User: The target is a phenylacetic acid degradation protein from Bacillaceae, possibly one domain of it.

Target sequence: MSIDDLKKQLEQRNSFDRKIGVQINQFEEGNNVLELPVTPYLLNPINTVHGGVYAVLLDTVMGITARTFTDCSLVTVNLNINYLEPTQEGEKMVAKANIIRHGSSLVTAEGEVRDSTGKLLAKATGTFKIMN

Starting minibinder: SKVSHDDFAELMVEQGQEALRISGKSSEKAEAELKKKVSKVDKSLSDAEYAKQVTDVIEAHFKKNGVSKGAIRIGKMMLKQVVDIFDENNQ

Co-folded model of the target and the binder:
């Protein structure tokens, strides 16, 4: 098996977030940033970003941020999103999360998505189960 | 066919270097040292022992370069994906 075949297998394991174009920018405890350039693939029929894309971005940024506090796997229990402003092709979405509470079995987080000008596009809360 | 220790190590080094970059602790020197340290792991070991030692070398290198505890956890997730592919193909 060639190194290129291995890279393809690795890419497939990260495929959903990577295929939509999520870019990871710095991991620090409690200060993680994800970026997503808005490509045509991400658009709904009226040429604004599909609501599901915000959900992916928020779930990922909150989940990764929660994982900086535990060696355990996490699963999403809930994700509650308010969609505040549309965005369109050519923009860049920036997601950040804060941990509200972390216990022995549950992590509660909040997250925001903003555009490159700082305009708030979506805001969410989420709960994650720590798996042993 | 099976994944060679050389190909496994190459992908592990690439993932370790990416983890360094994401953590903000990368430099040309830190990336080159990582590759060198991994190249010194005994390639005659069993697949399981080789994967463990390569993983341990990379984690120690993160610590030496001041990668935060949270960022090390993320780096270990990235490495585990490669180890899982290696194990699946070499079982």
């Amino acid at each position: 098996m060639s190194i290129d075949d291995l890279k393809k297998q690795l890419e497939q394991r990260n495929s959903f977030d990577r295929k939509i174009g999520v870019q990871i920018n710095q991991f620090e405890e409690g200060n993680n940033v994800l970026e997503l350039p808005v490509t045509p693939y991400l658009l709904n029929p009226i040429n604004t970003v599909h609501g599901g894309v915000y959900a992916v971005l928020l779930d990922t940024v909150m989940g990764i941020t929660a994982r900086t506090f535990t060696d355990c796997s996490l699963v999403t229990v809930n994700l509650n999103i308010n969609y505040l402003e549309p965005t369109q092709e050519g923009e860049k979405m920036v997601a950040k999360a804060n941990i509200i509470r972390h216990g022995s079995s549950l992590v509660t987080a909040e997250g925001e998505v903003r555009d490159s000008t700082g305009k708030l596009l979506a805001k969410a809360t989420g709960t994650f189960k720590i798996m042993n | 066919s099976k994944v060679s220790h050389d190909d496994f190590a190459e992908l592990m080094v690439e993932q370790g270097q990416e983890a360094l970059r994401i953590s903000g602790k990368s430099s040309e020197k830190a990336e080159a040292e990582l590759k060198k340290k991994v190249s010194k792991v005994d390639k005659s070991l069993s697949d399981a022992e080789y994967a463990k030692q390569v993983t341990d070398v990379i984690e120690a290198h993160f610590k030496k370069n001041g990668v935060s505890k949270g960022a090390i956890r993320i780096g270990k997730m990235m490495l585990k994906q490669v180890v899982d592919i290696f194990d699946e193909n070499n079982q």

Where is the site?

Expert: It spans the target's N-terminal helix, the strand and loop from I24 to N31, and the helix and loop from I64 to D71. The binder approaches mainly with its first and fourth helices. All structures and binding effects here are a model's informed guesses, not measurements.

User: Is S1→M/D7→V worth keeping in the binder?

Expert: Yes, predicted binding improves, making this the running best. At the N-terminus, M1 packs against target M1, which serine only grazes. In the first helix, V7 keeps aspartate's contact with target I3 and adds S2 and L6. Nonpolar side chains plausibly suit this greasy patch.

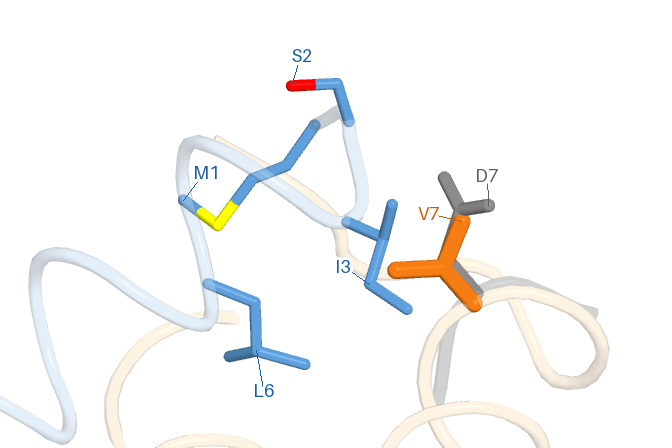
D7→V beside target M1, S2, I3 and L6, with old side chains gray, new ones orange and target residues blue. In every panel, a dashed line is a polar contact in that particular model; the description keeps to bonds found in a majority of the models.

User: Is I22→L/G24→K beneficial, detrimental or neutral?

Expert: Beneficial in the prediction, so both carry forward. L22, in the first helix, retains isoleucine's packing against target I24 and F27 and its backbone hydrogen bond to F27. In the following loop, K24 reaches target Q26, where glycine offers nothing. Either mutation could be responsible.

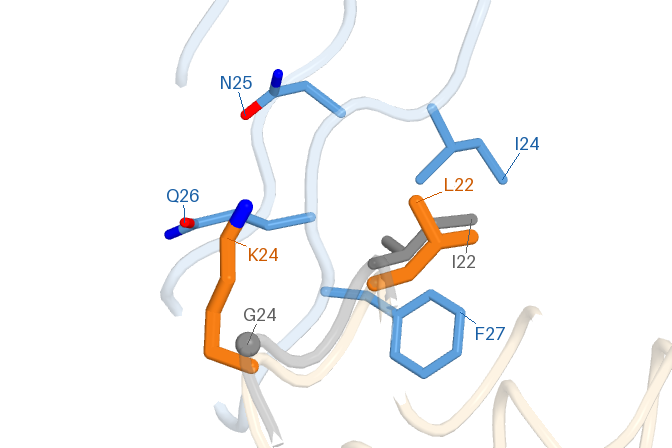
I22→L/G24→K near target I24, Q26 and F27.

User: Will V3→G/V7→L engage the target more strongly?

Expert: No, less strongly, the model predicts. L7 touches target I3 and L6 as valine does, but G3 gives up packing against target M1 and L6. Neighboring N-terminal contacts also vanish, perhaps because glycine loosens this end.

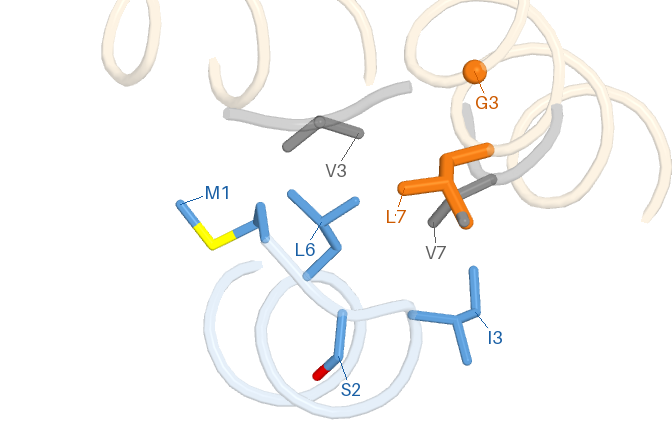
V3→G/V7→L near target M1, I3 and L6.

User: Would you keep S68→I/G70→M/G75→L?

Expert: No, predicted binding drops sharply, with no reliable bound arrangement. In the running best, loop residue S68 skims target E28 and E29, while in the fourth helix G70 hydrogen-bonds through its backbone to target E29 and G75 grazes target F27. Added nonpolar bulk may fit poorly here.

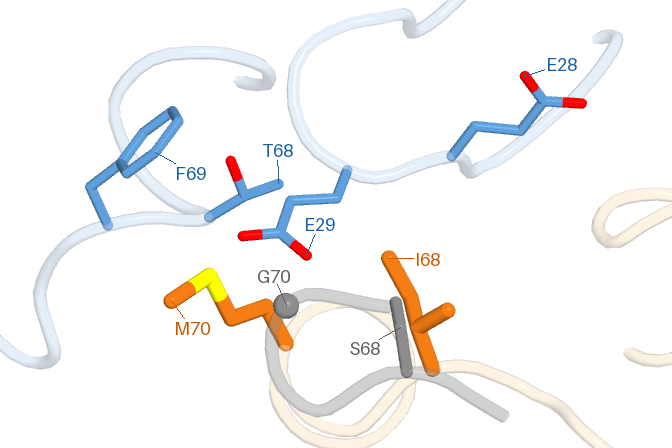
S68→I/G70→M near target E28, E29, T68 and F69.

User: How would you label E10→W/I85→D?

Expert: Strongly detrimental in the prediction, which finds no convincing complex. E10 ordinarily rests against target I3, and I85, in the fourth helix, against target L6, Q9, L10 and R13. Burying aspartate beside those leucines is probably costly, though tryptophan may also interfere.

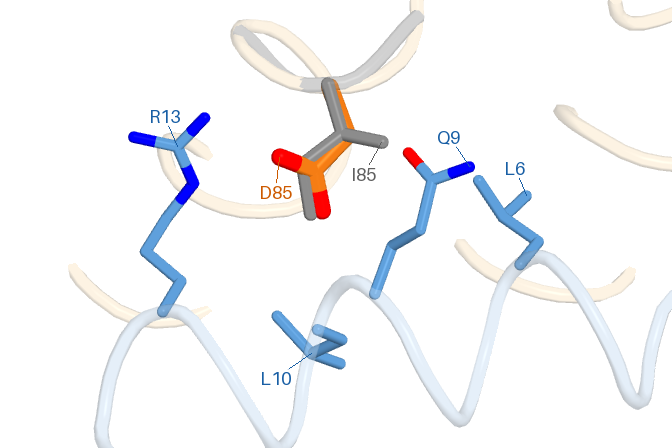
I85→D overlaid on the earlier design's pose, near target L6, Q9, L10 and R13.

User: Does V3→I/K24→G/S27→T strengthen the interaction?

Expert: No, it is expected to weaken it. I3 preserves valine's contacts with target M1 and L6, and loop position 27 stays off the target. G24 loses target Q26, a plausible cause, although binder Q81 and N89 also lose contacts.

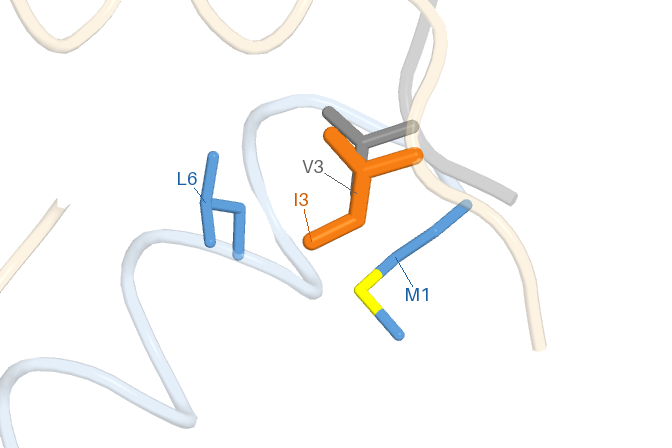
V3→I beside target M1 and L6.

User: Is G70→Y/I85→R worth adopting?

Expert: No, modelled binding declines steeply, and the binder finds no dependable placement. Tyrosine may crowd the spot where G70 meets target E29. Arginine replaces I85's nonpolar packing with a positive charge near target R13, which could repel it.

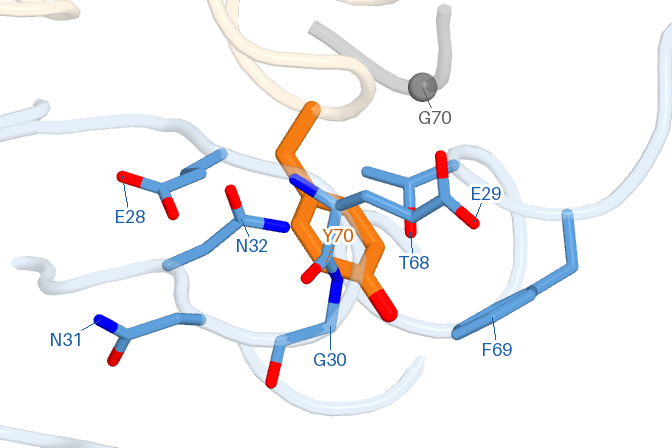
G70→Y overlaid on the earlier design's pose, near target E29, G30, T68 and F69.

User: Which label fits G70→R/A71→S?

Expert: Beneficial, by prediction, and this becomes the running best. R70 trades glycine's backbone bond to target E29 for packing against target G30, T68 and F69, plus a hydrogen bond to T68. S71 stays against target F27 like alanine, but adds hydrogen bonds to the target backbone at F27, E29 and G30. Polar side chains seem to suit this loop's exposed backbone.

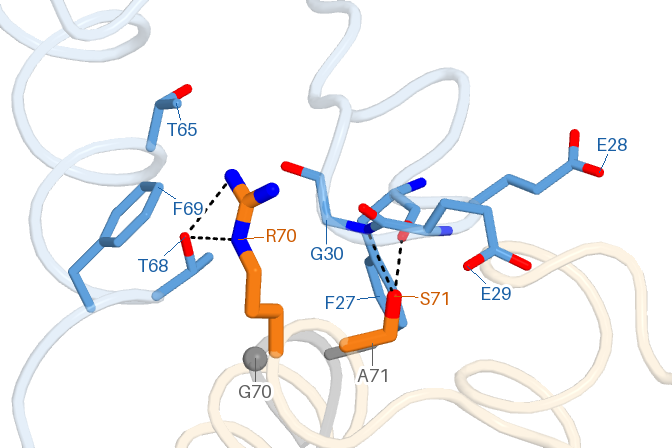
G70→R/A71→S among target F27, E29, G30, T68 and F69.

User: Will R70→N/I74→F bind more tightly?

Expert: No, far less tightly in the model. The shorter N70 keeps only packing against target T68. One helical turn along, F74 retains target F27 and I64 but swaps T68 for I24. Binder S71 also loses its bond to target G30, so lost reach and added bulk may both matter.

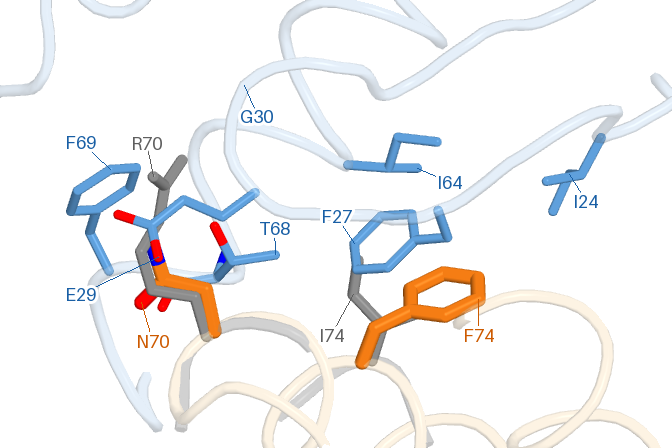
R70→N/I74→F near target I24, F27, I64 and T68.

User: Should L22→T/R73→H be kept?

Expert: No, predicted binding falls heavily, leaving no credible complex. Threonine offers less nonpolar surface than L22 for target I24 and F27. R73, in the fourth helix, bonds to target T68's backbone and forms a salt bridge with target D71, which a shorter, mostly uncharged histidine probably cannot reproduce.

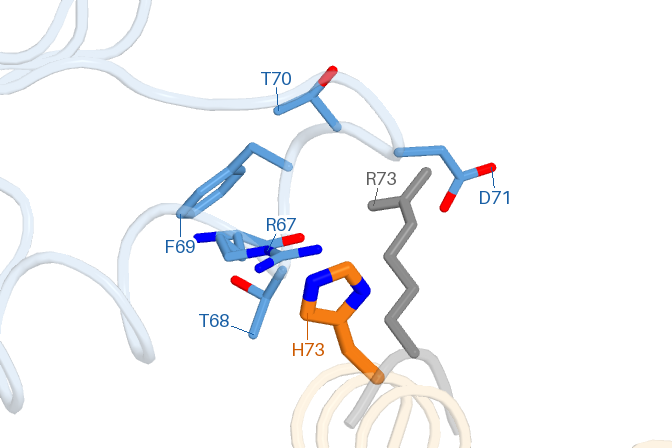
R73→H near target T68, T70 and D71.

User: How does K24→G/R70→G rate?

Expert: As very detrimental to predicted binding. G24 loses target Q26 and E28. G70 merely brushes target E29 and T68, giving up arginine's packing and hydrogen bond. Together, the glycines appear to loosen the hold on both sides of the target loop.

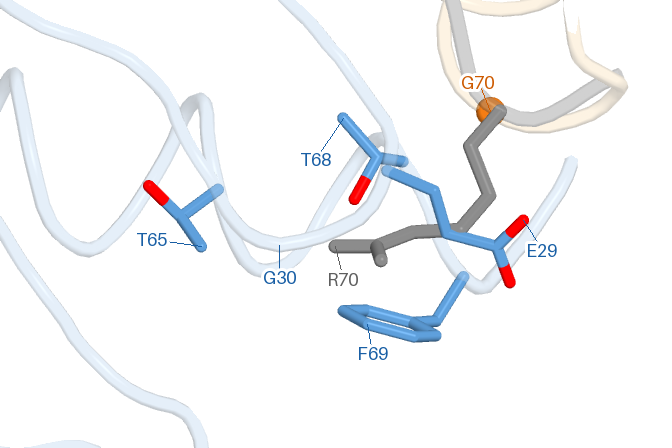
R70→G near target E29, G30, T68 and F69.

User: Will E10→Y/Q81→E hold the target more firmly?

Expert: No, the predicted hold is much weaker. Y10 still touches target I3. In the fourth helix, E81 keeps target L10 and exchanges glutamine's hydrogen bond to target N14 for a salt bridge with R18. Binder V3 and L11 lose some packing, but the contacts hardly explain so large a drop.

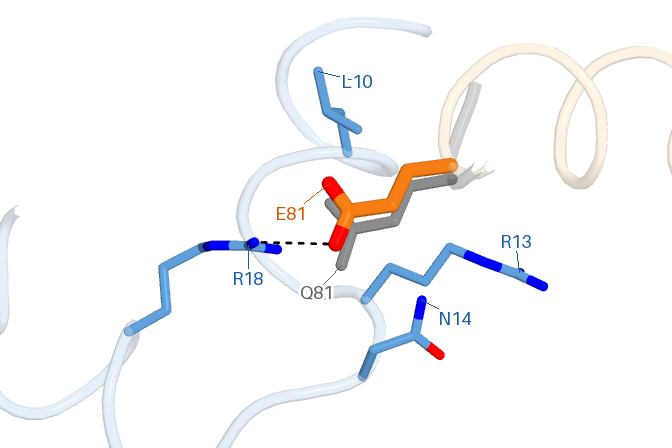
Q81→E near target L10, N14 and R18.

User: Is L11→F/E14→F/R73→Q worth taking forward?

Expert: No, computed binding declines drastically, with no trustworthy placement. In the first helix, L11 normally fits against target L6, K7 and L10, where a ring may be too bulky. The other mutations remove the charges that pair E14 with target K7 and R73 with target D71.

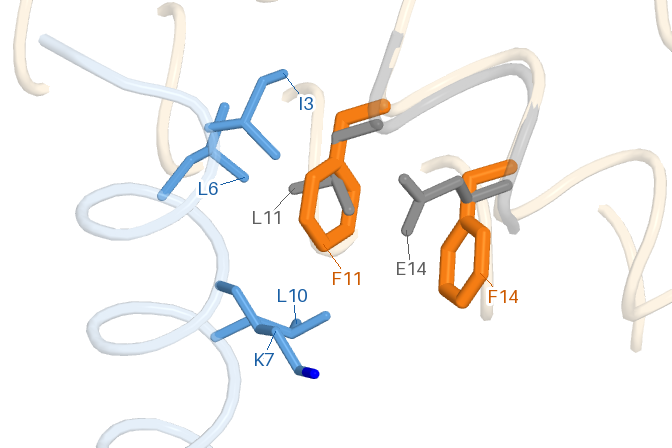
L11→F/E14→F near target L6, K7 and L10.

User: What label does A19→G/L22→K/D84→N get?

Expert: Markedly detrimental, according to the prediction. K22 keeps leucine's contacts with target I24 and F27 and adds a bond to I24's backbone, but brings charge to a nonpolar patch. G19 grazes target F27 as before, yet may destabilize the first helix. N84 loses a faint contact with target R13.

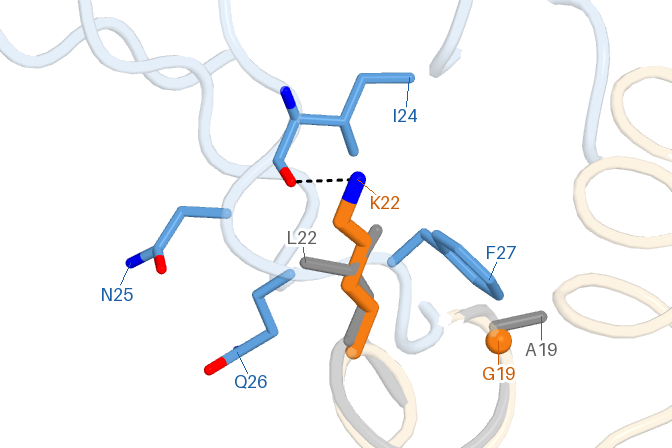
A19→G/L22→K near target I24, Q26 and F27.

User: Will K24→R/I74→V/Q81→E engage more strongly?

Expert: No, about as strongly in the model, so the running best stands. R24 matches lysine's contacts with target Q26 and E28. V74 keeps target F27 but loses I64 and T68, while E81 again pairs with target R18. That tolerance points toward Y10 in the earlier E10→Y/Q81→E drop, although effects could be cancelling here.

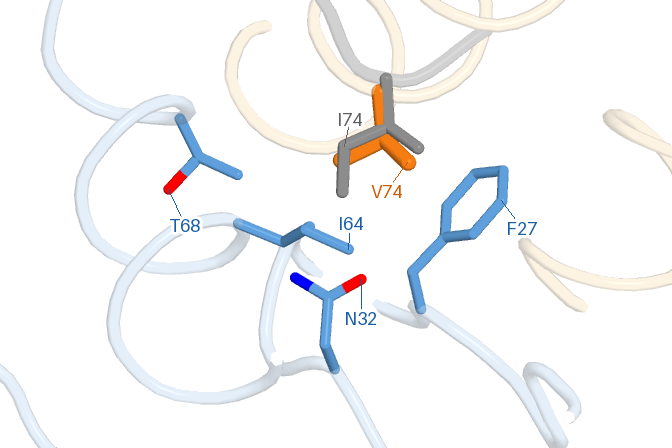
I74→V near target F27, I64 and T68.

User: Would L11→V/E28→P/Q81→D be worth keeping?

Expert: Yes, predicted binding improves, giving a new running best. V11 keeps target L6 but loses K7 and L10. D81 leaves target L10 and N14 for R13, whose positive charge may suit it. Position 28, in the second helix, stays off the target. The contacts do not clearly explain the gain.

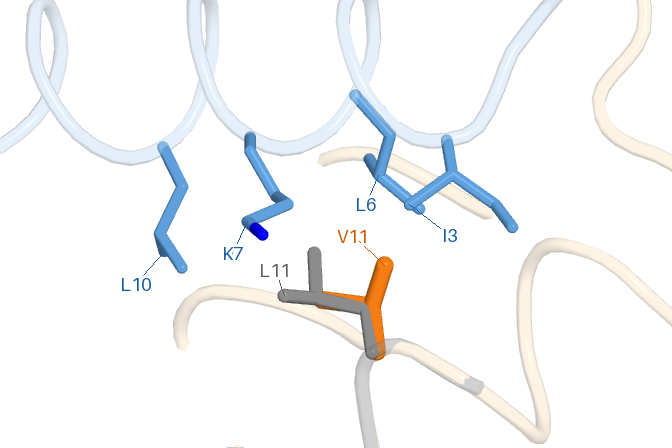
L11→V near target L6, K7 and L10.

User: How would you classify L22→I/R70→G?

Expert: As severely detrimental in the prediction. I22 keeps target I24 and F27 but loses Q26. G70 forfeits arginine's packing and its hydrogen bonds, which in the running best reach target E29, G30, N31 and T68. Every mutant replacing R70 fares much worse, suggesting it matters, though none changes it alone.

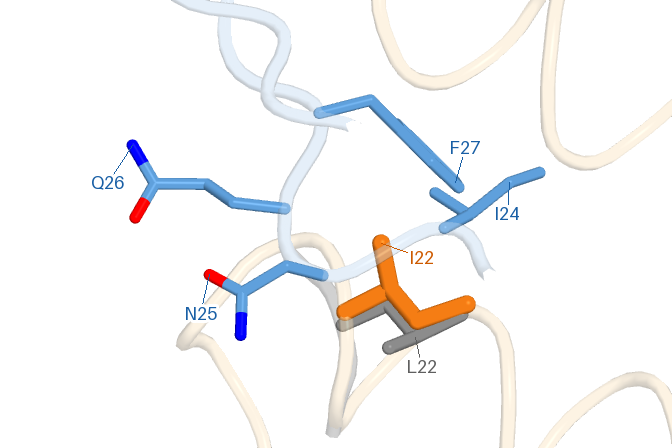
L22→I near target I24, Q26 and F27.

User: Does L22→Y/K25→G tighten binding?

Expert: No, it is predicted to weaken it greatly. Y22 touches only target F27, losing I24, Q26 and the backbone hydrogen bond, perhaps because its ring displaces this segment. G25 loses lysine's slight contact with target E29 and may make the binder's loop floppier.

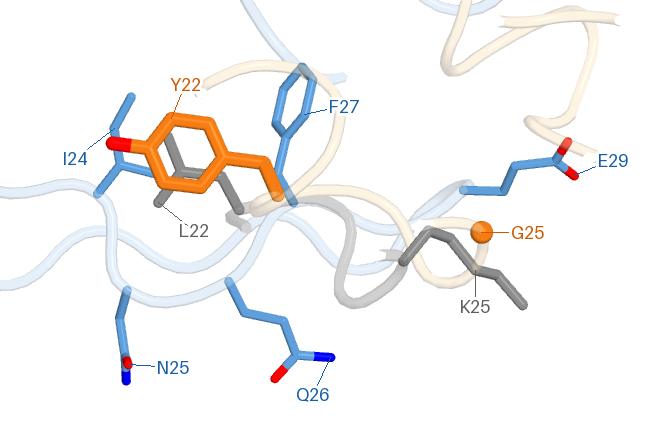
L22→Y/K25→G near target I24, Q26, F27 and E29.

User: Which design is best overall, and what does this target want?

Expert: The best carries S1→M/D7→V/L11→V/I22→L/G24→K/E28→P/G70→R/A71→S/Q81→D. It has a confidently modelled interface and far better predicted binding than the start.

Final sequence: MKVSHDVFAEVMVEQGQEALRLSKKSSPKAEAELKKKVSKVDKSLSDAEYAKQVTDVIEAHFKKNGVSKRSIRIGKMMLKDVVDIFDENNQ

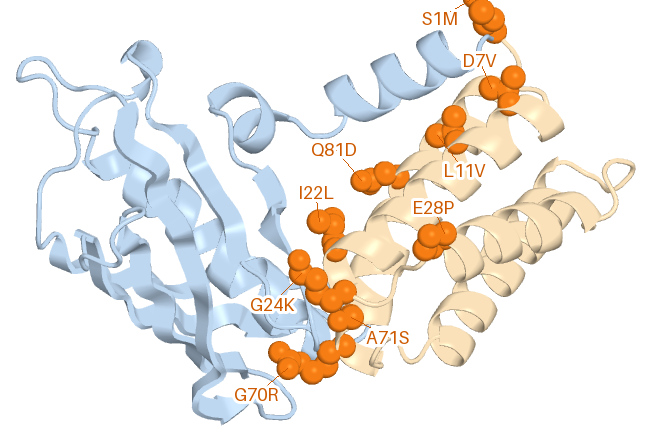
The final complex, with the target pale blue, the binder pale orange and side chains that differ from the start as orange spheres.

Because the mutations come in groups, individual preferences are inferences. Against the target's N-terminal helix, the predictions favor nonpolar binder residues at 1, 3, 7, 11 and 85, flanked by acidic ones, with E14 facing target K7 and D81, D84 and E88 facing target R13.

Around target F27, they favor leucine at 22, lysine or arginine at 24, and isoleucine or valine at 74. Beside these, they favor the long, polar R70 and the small hydroxyl of S71 bonding to the target loop, with R73 pairing with target D71.

They disfavor mutants that put aromatic rings at 10, 11, 14, 22, 70 or 74, introduce charge at 22 or 85, replace R70 or R73, or leave only glycine at 3 or 24.